The target is a STAS domain-containing protein from Verrucomicrobiota. Its site is largely helical, with a hydrophobic patch among polar and charged side chains, and extends onto neighbouring strands and loops.

Target sequence: MYSVEADKSKRLVVISAAGRVTKEEAKQAAQRVRDILKDFAPGFRVLADFRWLQSMDTAAARHLAEIMDALTEKKVESVIRVMPDPHKDIGLNILSQFHYGPEIQITTFDTLADALQSLVKEGGETSEGMATRDQ

The starting binder, an antibody Fv: VH: EVQLVQSGAEVKKPGASVKVSCKASGYTFTDSPMHWVRQAPGQGLEWIGGIMPELGRTIYRRKFQGRVTMTADTSTSTVYMELSSLRSEDTAVYYCARLSFGANVYWGQGTLVTVSS VL: DVQVTQSPSSLSASVGDRVTITCRSSQSLYRYNGINLLSWYLHKPGKAPQLLIYEASNRASGVPDRFSGSGSGTDFTLTISSLQPEDFATYYCMQLYKVPFTFGQGTKVEIK

This is the structural model for those sequences.
Amino acid sequence: MYSVEADKSKRLVVISAAGRVTKEEAKQAAQRVRDILKDFAPGFRVLADFRWLQSMDTAAARHLAEIMDALTEKKVESVIRVMPDPHKDIGLNILSQFHYGPEIQITTFDTLADALQSLVKEGGETSEGMATRDQ
Amino acid sequence: EVQLVQSGAEVKKPGASVKVSCKASGYTFTDSPMHWVRQAPGQGLEWIGGIMPELGRTIYRRKFQGRVTMTADTSTSTVYMELSSLRSEDTAVYYCARLSFGANVYWGQGTLVTVSS
Amino acid sequence: DVQVTQSPSSLSASVGDRVTITCRSSQSLYRYNGINLLSWYLHKPGKAPQLLIYEASNRASGVPDRFSGSGSGTDFTLTISSLQPEDFATYYCMQLYKVPFTFGQGTKVEIK
């Protein structure tokens, strides 16, 4: 299952996935993202919440790549991801590296709390590819 | 059991092209990128690039841009690397590999490509 | 691009010696949740490279206890606690933090 939500006042798009993501769900998510981005100016941020993502159909990867390409084309400033288990992140990390340009800031946290704290911090600057581990 | 089986050794003249194949079995081919790595005689390992087989999306090391093409045939679980405008310094053993920052790493047996007059 | 540099380029050692090889990265390889995206490989002529250590410190399946990896961020070490005859080979670190993936230049361990 998935959801895609937007907060235009915060210039934030929130993408969530849980369980097994099917081709059909990923296709619908890609369309939803394209629709939302019609109303956004360059320089927005994305929060991708994958805390409950278990797996994704092979065919769904194409539509996830379409989402990454759409975000890149619309000049996303940063992508903040929540992924508790980095060993489940292998496919998503590789897909991200093949599709996002080097100028796009991608940060991954293992908890939603740390991701949200990063979004609200003064200055908005976070280390590229660095995440704070909760202890 | 995961296996990567590469095509046999090749001898080429300068200016020619070579196409090396890598057939995968024992895992879901289209979920994993395939990488190519080479070693020239007396030299270290050098990453050439990689391909996501389902998407056909590629990344090549800048050094090889314009001379390398990677393709995939998902129906046969096979990836290909073609290197054009061969030079003597392209003489190397070429490996396909499934590379991961985790434990699931697999290498082909290697393909010797010799470029000589 | 992320560069990784090994030291030394070669060394001579005897069976039973402790061997230490270092790898330094031009930028941090720390990902998140304690994971550093650095691997160590063993490579012998005529054979495919063999994974020894993944995520800086985890031994791959079937790799003997004498091999250990340590380090975080930019500085990493492979240690062979008691060198065996089959350990004479060339060793590589490889960063998997960011494409293009890169290898160190290698460390050749030779019999003294």
């Amino acid at each position: 299952m998935y959801s895609v939500e937007a907060d235009k006042s915060k210039r934030l798009v929130v993408i969530s996935a849980a369980g097994r993501v099917t081709k059909e769900e990923a296709k619908q998510a890609a369309q939803r993202v394209r629709d939302i981005l019609k109303d956004f100016a360059p320089g927005f941020r994305v929060l991708a919440d994958f805390r409950w993502l278990q797996s994704m159909d092979t065919a769904a990867a194409r539509h996830l790549a379409e989402i990454m390409d759409a975000l890149t084309e619309k000049k996303v400033e940063s992508v903040i991801r929540v992924m508790p288990d980095p060993h489940k992140d292998i496919g998503l990390n590789i897909l991200s590296q093949f599709h996002y340009g080097p100028e796009i800031q991608i940060t991954t946290f293992d908890t939603l709390a740390d991701a949200l704290q990063s979004l609200v911090k003064e200055g908005g600057e976070t280390s590229e590819g660095m995440a704070t581990r909760d202890q | 059991e995961v296996q990567l089986v590469q095509s046999g050794a090749e001898v080429k003249k300068p200016g020619a092209s070579v196409k090396v194949s890598c057939k995968a079995s024992g895992y879901t081919f289209t979920d994993s990128p395939m990488h190519w790595v080479r070693q020239a005689p007396g030299q270290g390992l050098e990453w050439i690039g990689g391909i996501m087989p389902e998407l056909g999306r590629t990344i090549y090391r800048r050094k090889f841009q314009g001379r390398v093409t990677m393709t995939a045939d998902t129906s046969t679980s096979t990836v290909y690397m073609e290197l054009s405008s061969l030079r003597s310094e392209d003489t190397a053993v070429y490996y396909c590999a499934r590379l991961s920052f985790g434990a699931n790493v697999y290498w082909g047996q290697g393909t010797l490509v010799t470029v000589s007059s | 691009d992320v560069q990784v540099t090994q030291s030394p380029s070669s060394l001579s050692a005897s069976v039973g010696d402790r061997v230490t090889i270092t790898c330094r990265s031009s930028q941090s390889l720390y990902r998140y949740n304690g994971i550093n995206l650095l691997s160590w490989y063993l490579h012998k002529p005529g054979k495919a490279p063999q994974l020894l250590i993944y995520e800086a410190s985890n031994r791959a399946s079937g790799v003997p206890d004498r091999f250990s990896g340590s380090g975080s961020g930019t500085d990493f070490t492979l240690t062979i606690s008691s060198l065996q005859p089959e350990d004479f080979a060339t060793y590589y670190c490889m960063q998997l933090y960011k494409v293009p993936f890169t290898f160190g230049q290698g460390t050749k361990v030779e019999i003294k």

All structures and binding outcomes here are computed rather than measured. Binder residues are marked HC (heavy chain) or LC (light chain) and numbered sequentially along each chain; unmarked residues are the target's. Each variant is made from and compared with the reference, the best design so far.

In simulations of the complex, the HC p.Met52Phe and HC p.Glu54Lys variant is predicted to bind less favorably than the reference. HC Met52 lies against Leu95 and Phe98, while HC Glu54 only grazes Thr58 and Arg62. The variant cannot be placed reliably, but a rigid ring may fit poorly, or lysine may repel Arg62.

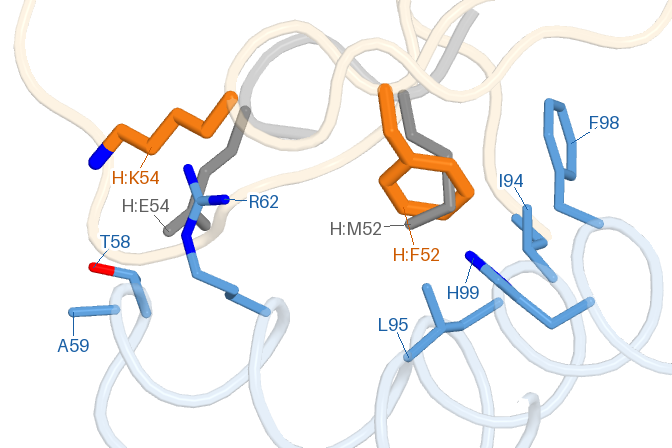
HC p.Met52Phe and HC p.Glu54Lys, old side chains gray and new ones orange, with target Thr58, Arg62, Leu95 and Phe98 in blue. Here and below, any dashes link polar atoms that lie close in one sampled model; the text goes by what most predictions agree on, which may be fewer bonds.

HC p.Pro33Lys with HC p.Glu54Tyr is a probable large impairment. HC Pro33 rests on Ile94 and Phe98, a hydrophobic surface where a long, charged lysine is plausibly costly. The new geometry is uncertain, and the tyrosine may also contribute.

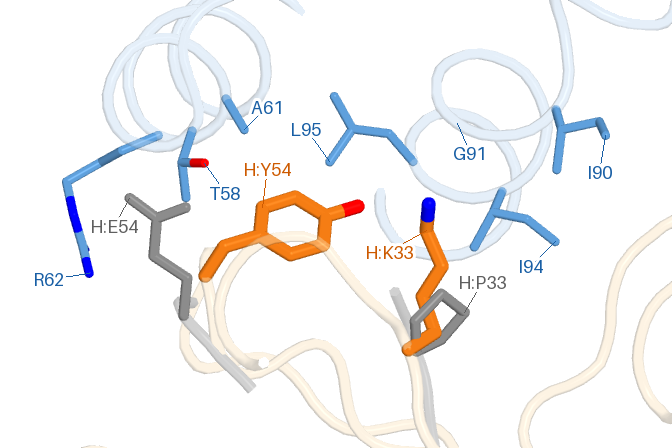
HC p.Pro33Lys and HC p.Glu54Tyr laid onto the reference pose, with Thr58, Arg62 and Ile94.

With HC p.Arg57Glu and LC p.Arg31Gly, the binder's predicted hold loosens greatly. HC Arg57 forms a salt bridge with Asp69, hydrogen-bonds to the Phe98 backbone and lies along Phe98 and His99. LC Arg31 pairs with Asp89, though close to the like-charged Arg81. No dependable structure emerges, but neither replacement can keep its salt bridge, and glutamate may repel Asp69.

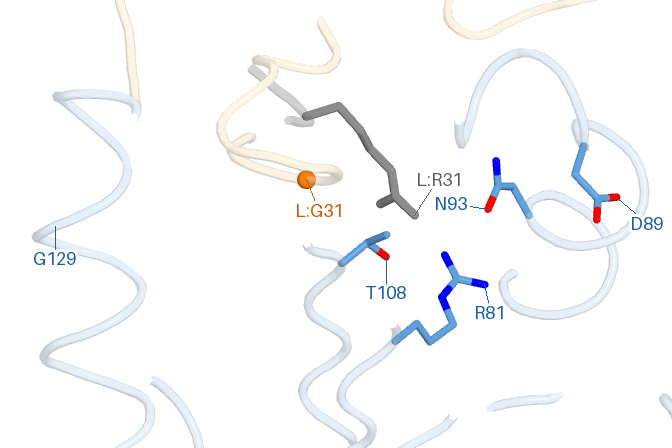
LC p.Arg31Gly with Arg81, Asp89 and Asn93.

For binding, LC p.Tyr32Trp with LC p.Tyr97Trp is predicted to be harmful. LC Tyr32 nestles among Met83, Pro86 and Thr108, hydrogen-bonding to Asp89 and the Met83 backbone. LC Tyr97 bonds to Gln97 through its own backbone. The bulkier rings may not fit, though the variant's placement is too uncertain to tell.

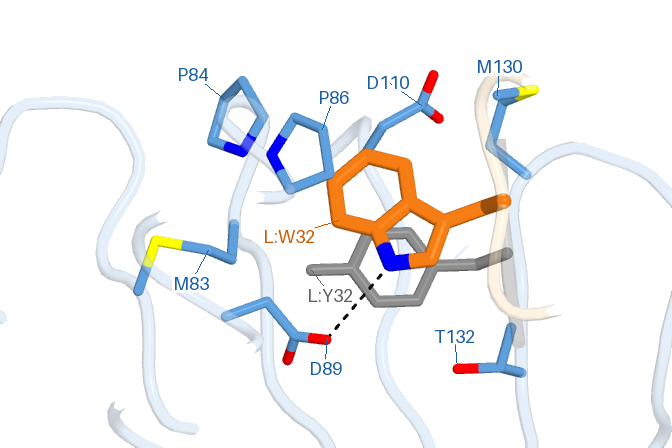
LC p.Tyr32Trp with Met83, Pro86 and Asp89.

Applying HC p.Arg57Ser and LC p.Tyr32Phe yields a binder modelled as about equivalent to the reference, which stays. The serine gives up the Asp69 salt bridge but hydrogen-bonds to His99. The phenylalanine loses the hydroxyl's bonds while keeping the ring's packing. The lost polar contacts thus seem dispensable here, or are offset by new contacts elsewhere with Ile94 and Gln97.

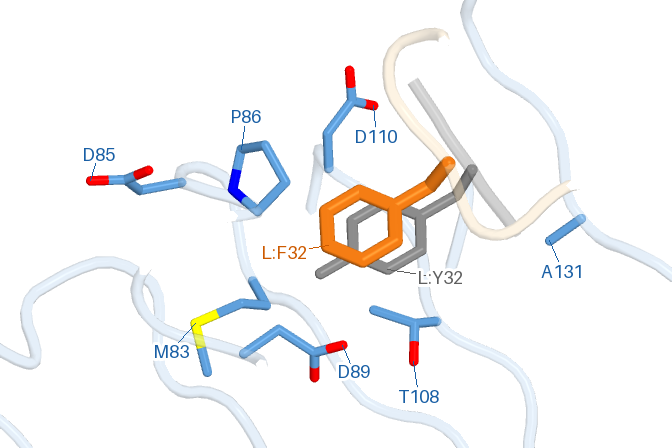
LC p.Tyr32Phe with Met83, Pro86, Asp89 and Thr108.

The HC p.Pro33Ala and LC p.Phe101Tyr variant is predicted to bind more favorably and becomes the reference. LC Phe101 only brushes Ile94, whereas the tyrosine lies against Gln97 and hydrogen-bonds to it. HC Ala33 keeps the contact with Phe98, and HC Met52 takes over Ile94. The added hydrogen bond is a plausible cause, but neither change is tested alone.

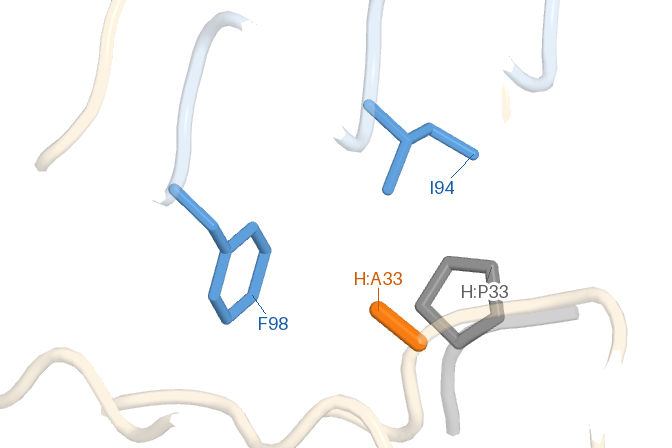
HC p.Pro33Ala with Ile94 and Phe98.

HC p.Leu55Asp with LC p.Tyr32Phe is a probable major impairment. HC Leu55 leans on Arg62, and LC Tyr32 hydrogen-bonds to Asp89; the variant has no trustworthy pose. Because the same phenylalanine is tolerated in an earlier pairing, suspicion falls on the aspartate, whose charge may be no substitute for nonpolar packing, even beside an arginine.

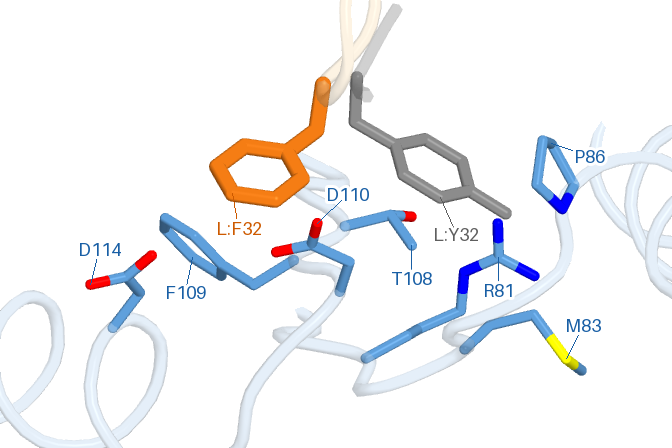
LC p.Tyr32Phe laid onto the reference pose, with Met83, Pro86 and Thr108.

With HC p.Gly102Asn and LC p.Lys98Gln, the modelled hold tightens, and both changes carry forward. HC Gly102 has no steady contact, while the asparagine just reaches Ile90. LC position 98 skims Gln97 before and after. Elsewhere, LC Asn33 gains Pro86 and HC Phe101 loses Asn93. These small shifts do not explain the improvement.

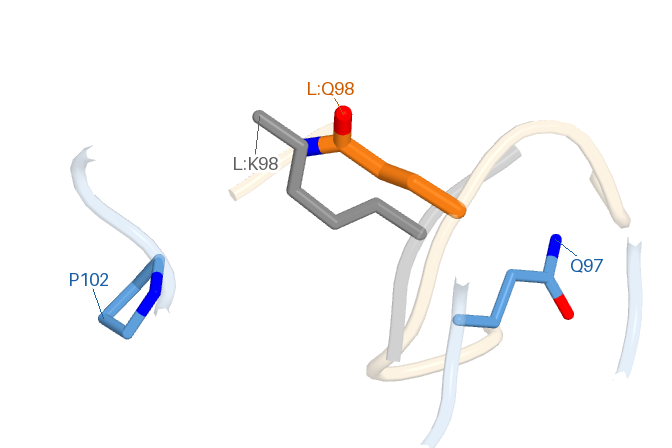
LC p.Lys98Gln with the target's Gln97 and Pro102.

LC p.Leu96Tyr with LC p.Gln98Leu is computed to be of little consequence for binding, so the reference stands. LC position 96 bonds to Gln97 through its backbone, which either side chain allows, and LC position 98 stays peripheral. HC Phe101 gains packing, while LC Glu55 loses its hydrogen bond to His87.

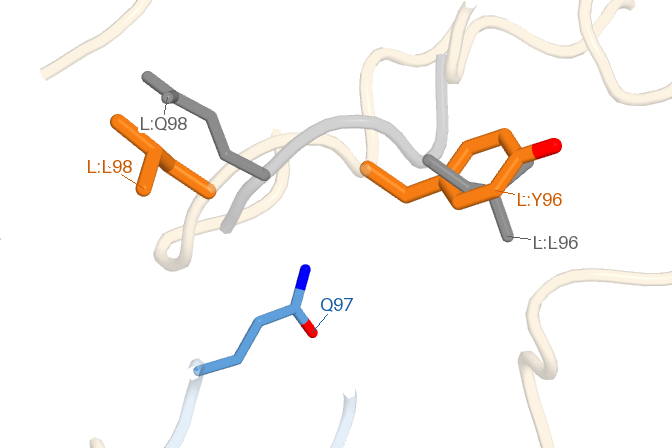
LC p.Leu96Tyr and LC p.Gln98Leu with Gln97.

Introducing HC p.Ala33Met and HC p.Met52Tyr yields a far looser predicted binder. HC Ala33 touches Phe98, and HC Met52 covers Ile94, Leu95 and Phe98. Enlarging both may overcrowd this patch, an inference that lacks a reliable structure but fits the earlier losses involving larger residues at these positions.

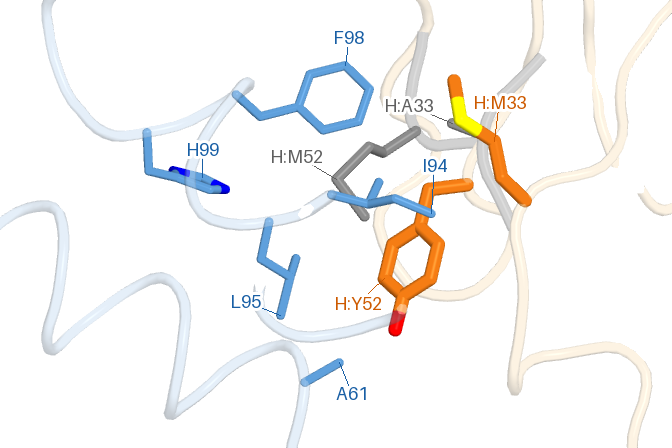
HC p.Ala33Met and HC p.Met52Tyr with Ile94, Leu95 and Phe98.

In simulation, the HC p.Gly50Met and HC p.Arg57Ser variant is computed to bind less favorably than the reference. The methionine presses on Phe98, which glycine hardly reaches, but HC Ala33 and HC His35 lose that ring. The serine again trades the Asp69 salt bridge for a bond to His99. As that trade is tolerated earlier, the methionine may be disturbing the fit around Phe98.

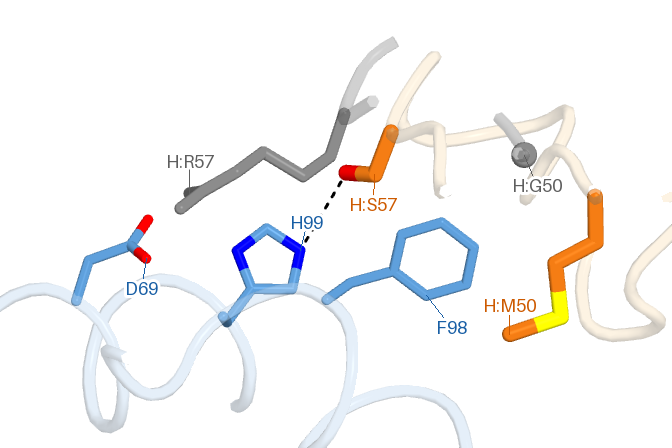
HC p.Gly50Met and HC p.Arg57Ser with Asp69, Phe98 and His99.

HC p.Glu54Asp with LC p.Arg31Val is a probable severe impairment. HC position 54 keeps the backbone hydrogen bond it now makes to Arg62. LC Arg31 bonds to Asn93 in this reference, whereas valine makes no lasting contact, and the neighbouring LC Tyr32 and LC Asn33 lose their Asp89 bond and Pro86 contact, respectively. This suggests that a short, nonpolar side chain leaves the loop poorly anchored.

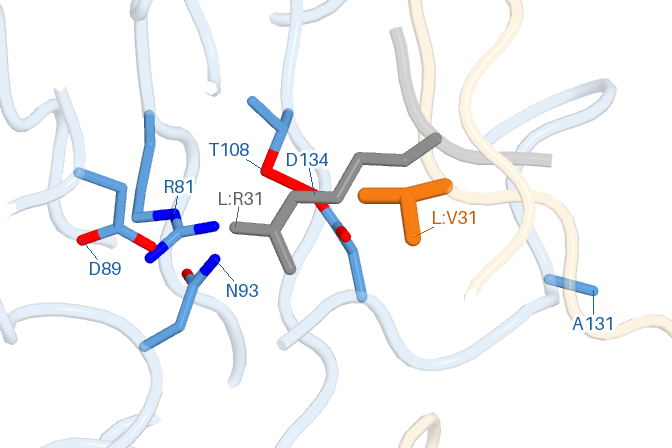
LC p.Arg31Val with Arg81, Asp89 and Asn93.

With LC p.Arg31Tyr and LC p.Glu55Asn, the predicted hold tightens greatly, giving a new reference. The tyrosine removes a positive charge beside Arg81 and hydrogen-bonds to Arg81, Asp89 and Asn93. LC Tyr32 exchanges its Asp89 bond for one to the Met83 backbone and reaches Phe109. LC Asn55 loses the glutamate's bond to His87. The contacts point toward the new tyrosine, although its effect is not isolated.

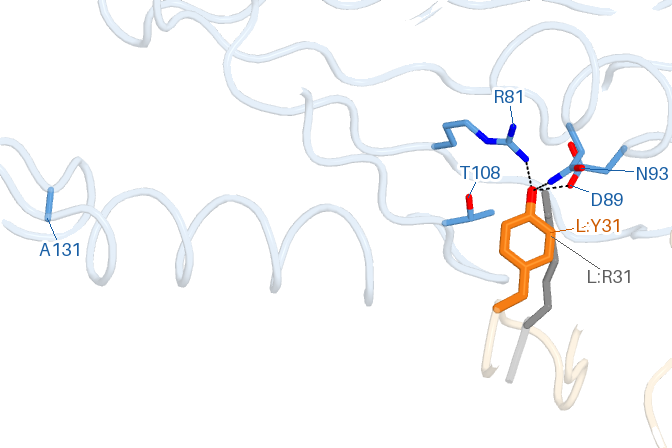
LC p.Arg31Tyr with Arg81, Asp89 and Asn93.

HC p.Ile59Val with HC p.Phe101Ser is expected to make little difference to binding and is not kept. Valine still meets Phe98, as isoleucine does. Serine gives up the ring's packing against Ile90 and Asn93, retaining only a glancing touch on Ile90, so a large residue there appears unnecessary.

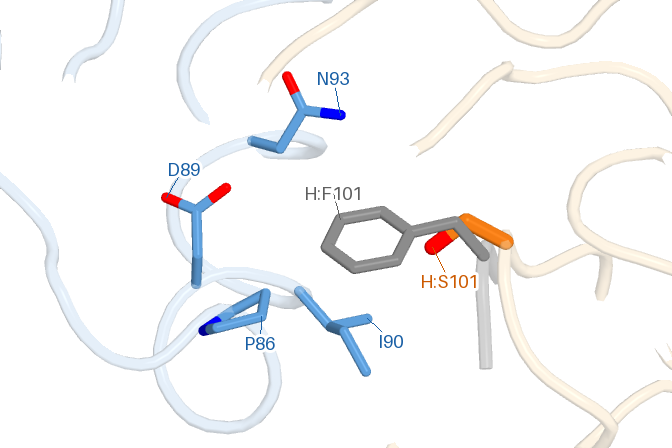
HC p.Phe101Ser with Ile90 and Asn93.

The best design overall carries HC p.Pro33Ala, HC p.Gly102Asn, LC p.Arg31Tyr, LC p.Glu55Asn, LC p.Lys98Gln and LC p.Phe101Tyr. It is predicted to bind far better than the start, with a confidently modelled interface.

Its sequence: VH: EVQLVQSGAEVKKPGASVKVSCKASGYTFTDSAMHWVRQAPGQGLEWIGGIMPELGRTIYRRKFQGRVTMTADTSTSTVYMELSSLRSEDTAVYYCARLSFNANVYWGQGTLVTVSS VL: DVQVTQSPSSLSASVGDRVTITCRSSQSLYYYNGINLLSWYLHKPGKAPQLLIYNASNRASGVPDRFSGSGSGTDFTLTISSLQPEDFATYYCMQLYQVPYTFGQGTKVEIK

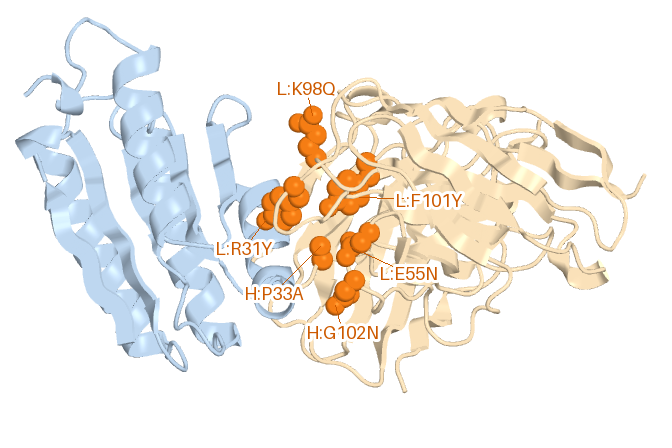
The whole final complex, target pale blue and binder pale orange, with side chains that differ from the start as orange spheres.

The predictions favor a close but uncrowded fit around Leu95 and Phe98: small residues at HC positions 33 and 50, flexible HC Met52, and support from HC His35 and an aliphatic HC position 59. Alongside, HC Leu55 covers Arg62, and HC Arg57 pairs with Asp69, though serine can be tolerated there.

On the polar side, they favor neutral residues that both pack and hydrogen-bond: LC Tyr31 at Arg81, Asp89 and Asn93, and LC Tyr101 at Gln97, which LC backbone groups also hold. LC position 32 suits a tyrosine-sized ring against Met83 and Pro86.

Since changes come in pairs, the warnings are provisional. The predictions disfavor added bulk around Phe98, acids at HC positions 55 and 57, glycine or valine at LC position 31, and tryptophans together at LC positions 32 and 97.